# Nanobody variants against archaeal ribosomal protein uS9

The target was the small ribosomal subunit protein uS9 from Archaea.

Target sequence: MVIETSGARKTAVARATIREGKGRIRINGVPIEIYQPELAKLKMMEPVMLAGDKISKIDISVNMRGGGVIGQAEAARTAISRALVDFFKDQDLEKTFKEYDRALLVNDVRKKLPKKPGGTGARKKKQKSYR

Starting nanobody, numbered sequentially along the chain: EVQLVESGGGLVQPGRSLTLSCAASGFTVSSYMMGWYRQAPGKQRELVAAIKGTVIILADSVKGRFTISRDNAKNSIYLQMNSLRPEDTALYYCARVKGLSRVNPADVWGQGTQVTVSS

Here is the predicted structure of the unmutated complex.
Amino acid sequence: MVIETSGARKTAVARATIREGKGRIRINGVPIEIYQPELAKLKMMEPVMLAGDKISKIDISVNMRGGGVIGQAEAARTAISRALVDFFKDQDLEKTFKEYDRALLVNDVRKKLPKKPGGTGARKKKQKSYR
Amino acid sequence: EVQLVESGGGLVQPGRSLTLSCAASGFTVSSYMMGWYRQAPGKQRELVAAIKGTVIILADSVKGRFTISRDNAKNSIYLQMNSLRPEDTALYYCARVKGLSRVNPADVWGQGTQVTVSS
């Protein structure tokens, strides 16, 4: 069983792939244990620590791009958290993540960019003038 | 009442070893992320080690020298400190961790136990 999840923070995006394994976690090919800087490692390790003994049964590969180093780490920890919940289908783990930090399972909406309605005046005028 | 009580601090020479203990009451340590933090005078409190289940994280500055462990029967955690250096001098706190990367990372703190590494 292979599950793929994602996370995002500002312009950073992360994709996590989880499968049965032996507790190996890699971030852009680097083992998480040696990932730098330490603050980024700590953020991504949060869901790993919370999952505890379950980690020994899976492998996770995370690919990140865009944004800054801390934004990538936050996107990655959301992707990892979602992957763990989806793989194990464990309501207690999901509850633990929510109680620890809501951002583990959902993107931080406080930094959501505002969007305006689509369409331009030219498209609207074009529609009005047709046929 | 939820409490954490540290013990085992003291004055030691460089290169020596020391074991810190933290006894918890009012909750079960195995159900939480637990950790050791330290604060030297004039410096910010920093993570030393944390444990949840069988998963452990150590600060880069103490890898290979310090070990964290948990004894569920005694409802306690321990920090084994080997090859101590003067820069390990600090007040060491036991903590129940709620966010490894947060400014306020714990919801329960012990009173701290002083470790001084000096000739």

All structures and binding effects described here were computed, and none was measured.

## The CDR loops and the target helix around E46 and M49

The first variant carried I56M in the nanobody's CDR2, and predicted binding was essentially unchanged. The isoleucine only grazed target M49, and the longer methionine brushed target M45 and M49 just as lightly, which suggests a position at the margin of the interface. The starting design remained the reference, the best design so far against which each variant was compared.

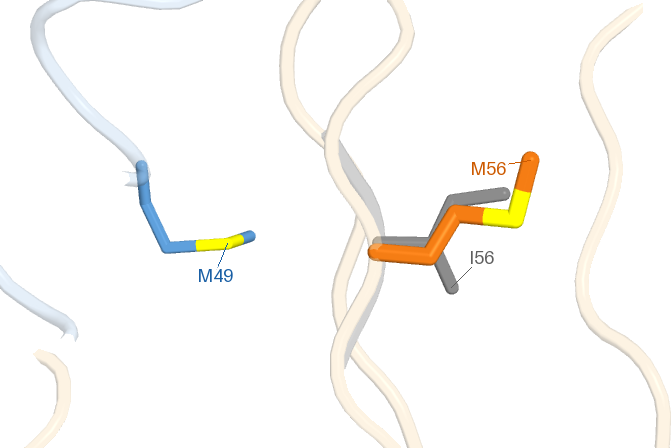
I56M beside target M49, with the old side chain in gray, the new one in orange and the target in blue. In every panel, a dashed line is a polar contact in that particular model; the text goes by what most predictions agree on, which may be fewer bonds.

With L100N in CDR3, the modelled interaction became much weaker. Binder L100 had rested against target E46 while its backbone formed hydrogen bonds to target E46 and Y100. The asparagine variant could not be placed reliably on the target. Asparagine offers the same backbone groups, so the nonpolar leucine side chain may have been what seated this stretch of loop.

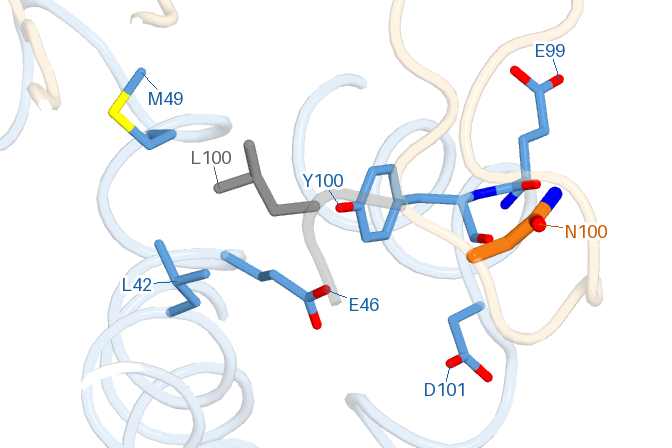
L100N overlaid on the reference pose, near target L42, E46, M49 and Y100.

The CDR2 swap G53V came out behind in the prediction. The glycine had lain just within reach of target D53, whereas the valine found no consistent partner. Elsewhere, binder M33 lost its packing against target L50, and binder D60 its packing against target E38. A branched residue in place of a flexible glycine may have reshaped the turn and shifted the nanobody.

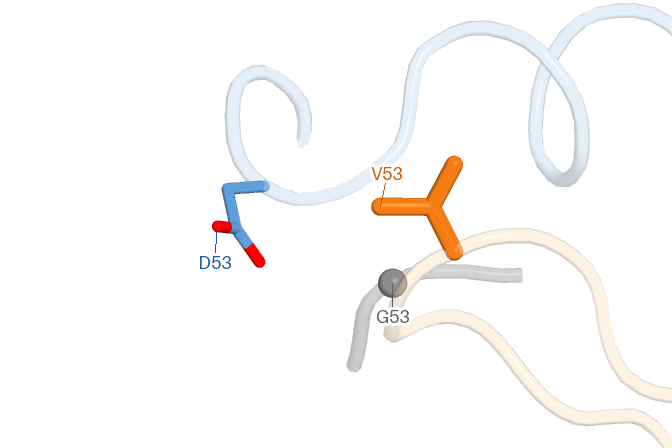
G53V in the binder, next to target D53.

M33F, in CDR1, had a strongly negative predicted effect. The methionine had lain against target M49 and L50, a hydrophobic patch on the helix, and with phenylalanine no dependable model of the complex emerged. Both side chains are nonpolar, so the likely difficulty was shape: a rigid ring cannot follow a surface as methionine can.

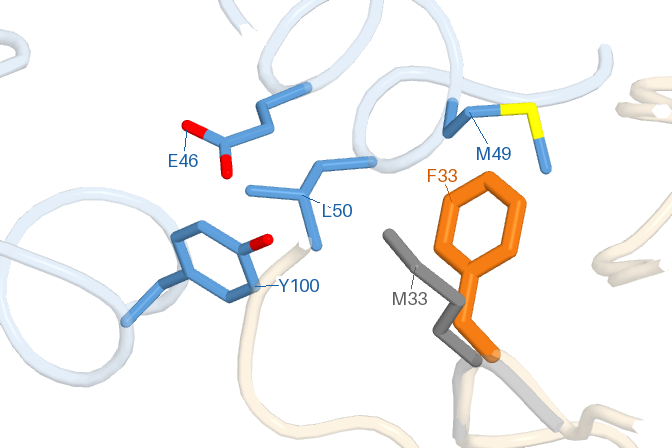
M33F superimposed on the reference pose, with target E46, M49, L50 and Y100.

Predicted binding was greatly reduced by K52W in CDR2. Binder K52 had packed against target M49, presumably using the hydrocarbon part of its side chain. The tryptophan variant's position on the target was uncertain, but a plausible reading is that its double ring was too broad for a space that held a slender lysine.

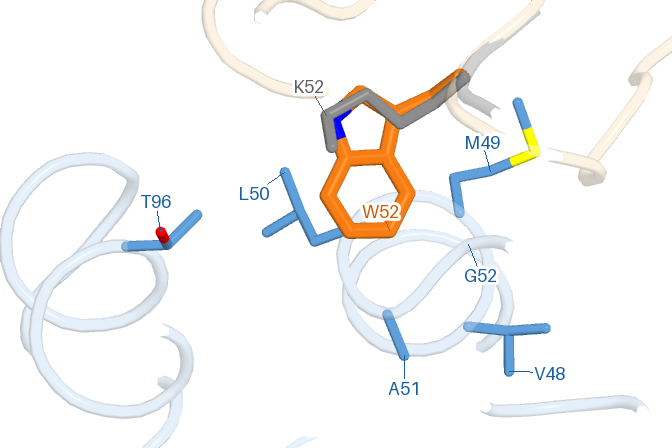
K52W overlaid on the reference pose, near target V48, M49, L50, G52 and T96.

G99P in CDR3 came out far behind the reference in the prediction. The glycine had made only glancing contact with target E46 and Y100, and the proline variant gave no trustworthy bound arrangement. With so little direct contact to lose, the cause may have been proline's constrained backbone, directly before binder L100 and S101 and their hydrogen bonds to target E46.

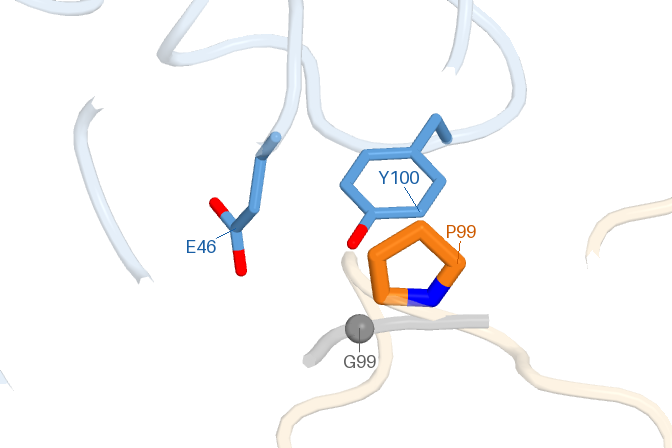
G99P placed on the reference pose, beside target E46 and Y100.

The predicted effect of V55Y in CDR2 was about neutral. Valine had touched target M49 and G52, while tyrosine lay against target M45, V48 and M49. The ring reached more of the hydrophobic helix face but gave up target G52, apparently an even trade. The swap was not kept.

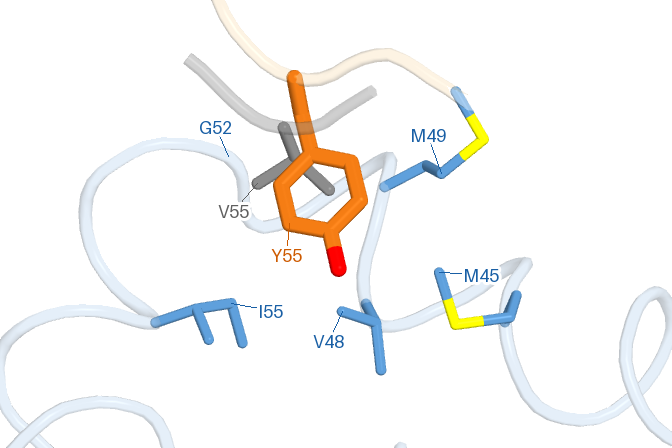
V55Y with target M45, V48, M49, G52 and I55.

In CDR3, L100D sharply reduced predicted binding. Where leucine had provided packing against target E46 and backbone hydrogen bonds to target E46 and Y100, aspartate left the complex without a reliable model. A negative charge near that glutamate would be unfavorable. However, neutral asparagine had also fared badly, so loss of the hydrophobic side chain is the simpler inference for both.

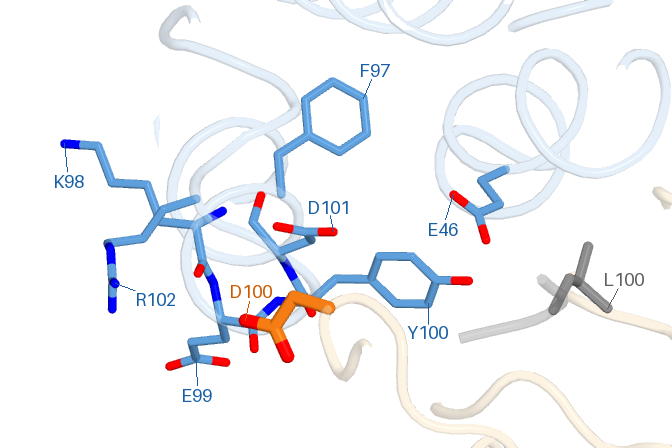
L100D superimposed on the reference pose, near target E46, E99, Y100 and D101.

The modelled interaction grew far weaker with M33S in CDR1. No convincing placement was found for this variant, and a small polar serine probably could not cover target M49 and L50 as methionine had. Together with M33F, this suggests that the position needed length and flexibility as well as nonpolar character.

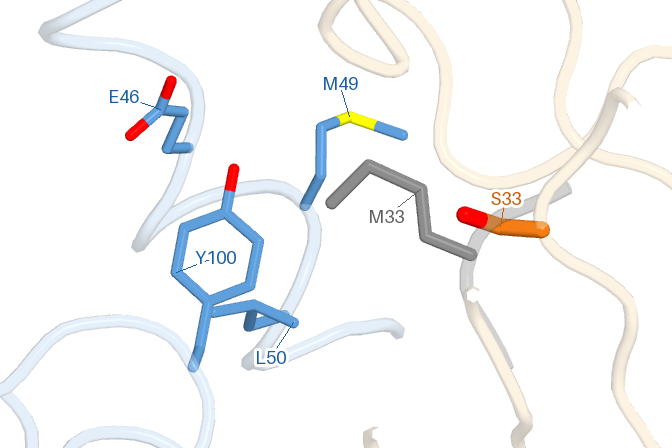
M33S with target E46, M49, L50 and Y100.

For G53P in CDR2, the predicted effect was large and negative. The glycine had scarcely touched target D53, yet replacing it left the binding mode unresolved. Since valine had also been unfavorable, the turn may depend on glycine's small size or backbone freedom to present binder T54, which hydrogen-bonded to target D53 through both backbone and side chain.

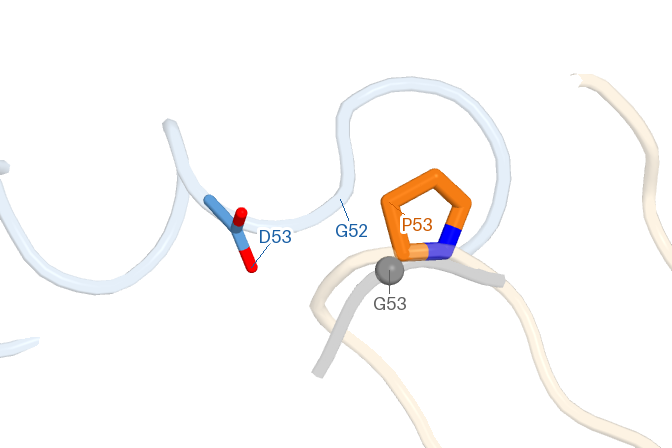
G53P overlaid on the reference pose, next to target G52 and D53.

I57P, further along CDR2, fell well behind in the prediction. The isoleucine had spanned target L42, M45 and M49, whereas the proline variant could not be positioned with confidence. Proline removes a backbone NH and restricts the chain's geometry, so it may have distorted the strand facing the helix. The starting design was still the reference.

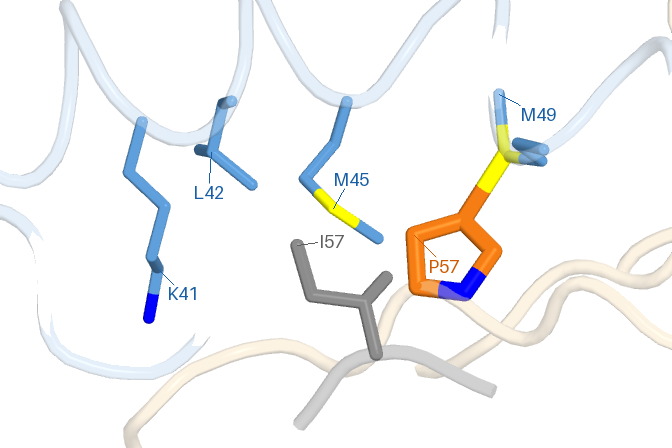
I57P facing target K41, L42, M45 and M49.

## CDR3 and target Y100 and D101

G99R in CDR3 improved predicted binding. In place of glycine's faint contacts with target E46 and Y100, the arginine packed against target Y100 and D101 and formed a salt bridge with the latter. Binder R102 lost its hydrogen bond to the backbone of target Y100, but a long, positively charged side chain reaching an acidic residue apparently outweighed that. The G99R variant became the reference.

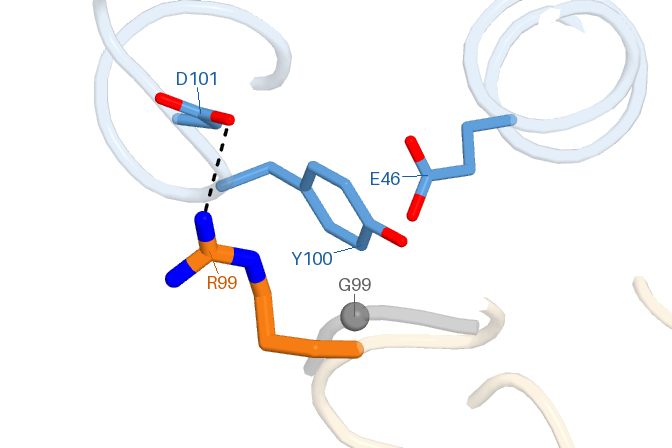
G99R with target E46, Y100 and D101.

## CDR2 on the hydrophobic patch, and the base of CDR3

Adding I57T in CDR2 made the modelled interaction stronger. Isoleucine had contacted target L42, M45 and M49, and threonine retained only M49, so the contacts do not explain the gain. Threonine keeps the β-branched shape that suits a strand while being smaller and more polar. The result also suggests that I57P had suffered from its backbone more than from lost packing. I57T was carried forward with G99R.

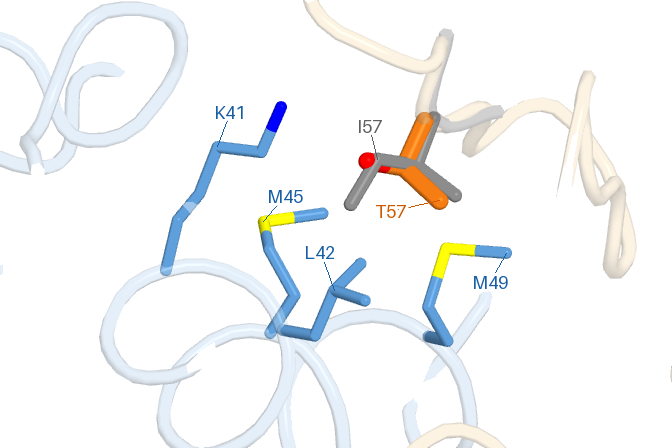
I57T facing target K41, L42, M45 and M49.

P105D, toward the base of CDR3, came out ahead in the prediction. Neither proline nor aspartate held a steady contact with the target, but binder L100 gained packing against target M45. The effect was probably indirect, with the swap letting the loop settle differently against the helix. The reference now carried G99R, I57T and P105D.

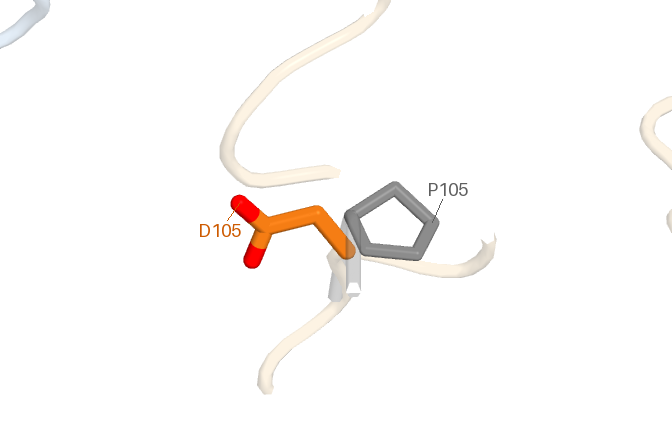
P105D in the binder, with no target residue near enough to be drawn.

V55W in CDR2 reduced predicted binding by a wide margin and was not kept. In this reference, valine sat against target V48, M49, G52 and I55. Tryptophan gave up target G52 and extended to target I25, E33 and M45. Meanwhile, packing was lost between binder M33 and target M49, binder D60 and target E38, and binder L100 and target M45. The large ring seems to have gained local contacts by displacing the rest of the nanobody. The smaller tyrosine had been tolerated here, although in the starting design.

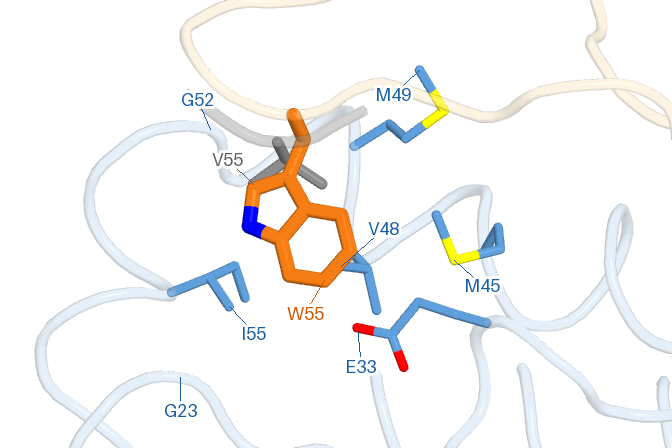
V55W among target E33, M45, V48, M49, G52 and I55.

With K52Y in CDR2, the predicted effect was negative. Tyrosine kept the lysine's contact with target M49 and added target L50, but binder M33 lost its own contact with that leucine. Binder T54 exchanged its backbone hydrogen bond to target D53 for packing, and binder V55 came away from target V48. As with K52W, an aromatic ring probably crowded its neighbors. The reference kept its lysine.

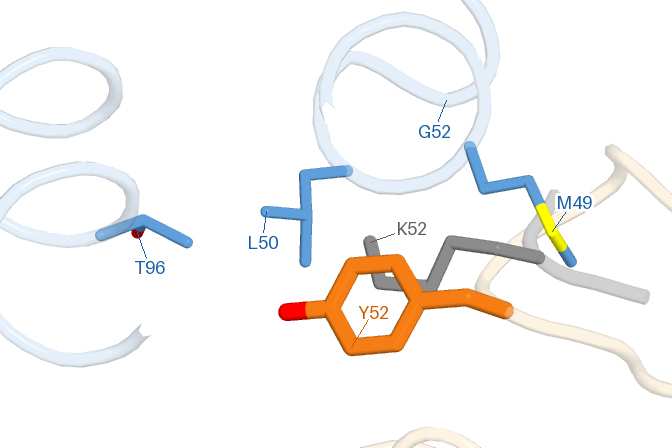
K52Y with target M49, L50, G52 and T96.

## The whole interface

The best design of the series combined I57T, G99R and P105D. It came out far ahead of the starting nanobody in the prediction, and its interface was modelled with confidence.

Final nanobody: EVQLVESGGGLVQPGRSLTLSCAASGFTVSSYMMGWYRQAPGKQRELVAAIKGTVITLADSVKGRFTISRDNAKNSIYLQMNSLRPEDTALYYCARVKRLSRVNDADVWGQGTQVTVSS

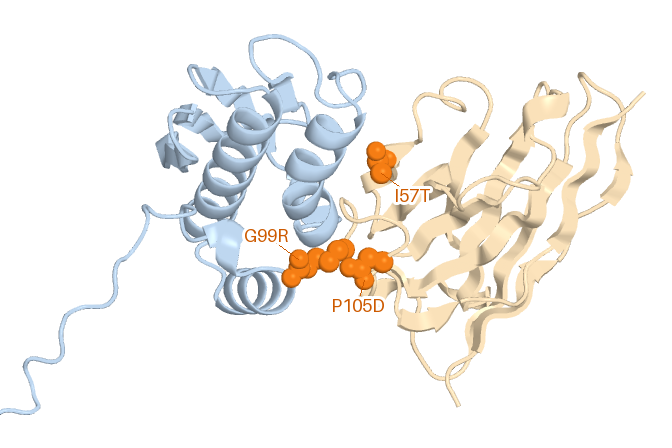
The final complex, with the target in pale blue, the binder in pale orange and the side chains changed by I57T, G99R and P105D as orange spheres.

The predictions favor a binder that covers the hydrophobic patch around target M49 with flexible or compact side chains. Binder M33, K52, V55 and T57 all met that residue. Position 33 did best with a pliable nonpolar methionine, and position 52 with a slender lysine. Valine was sufficient at 55, and threonine was preferred to isoleucine at 57. Glycine was favored at binder position 53, next to the hydrogen bonds from binder T54 to target D53.

In CDR3, the predictions favor arginine at 99 to pair with target D101, and a hydrophobic leucine at 100 against target L42, M45 and E46. Binder S101 supplied hydrogen bonds to target E46, and aspartate was preferred to proline at 105 despite having no steady target contact. Elsewhere in the final model, binder L47 lay against target L42, and the backbone of binder L58 hydrogen-bonded to target K41. Binder D60 formed a salt bridge with that lysine and hydrogen bonds to target Q36 and E38. Binder positions 47, 58, 60 and 101 were never varied, so their preferences are untested.

The predictions argue against aromatic rings at binder positions 33 and 52, tryptophan at 55, short polar side chains at 33 and 100, valine at 53, and proline at 53, 57 or 99. They also suggest judging a larger side chain by the whole interface, because extra contacts at one position can come with losses at several others.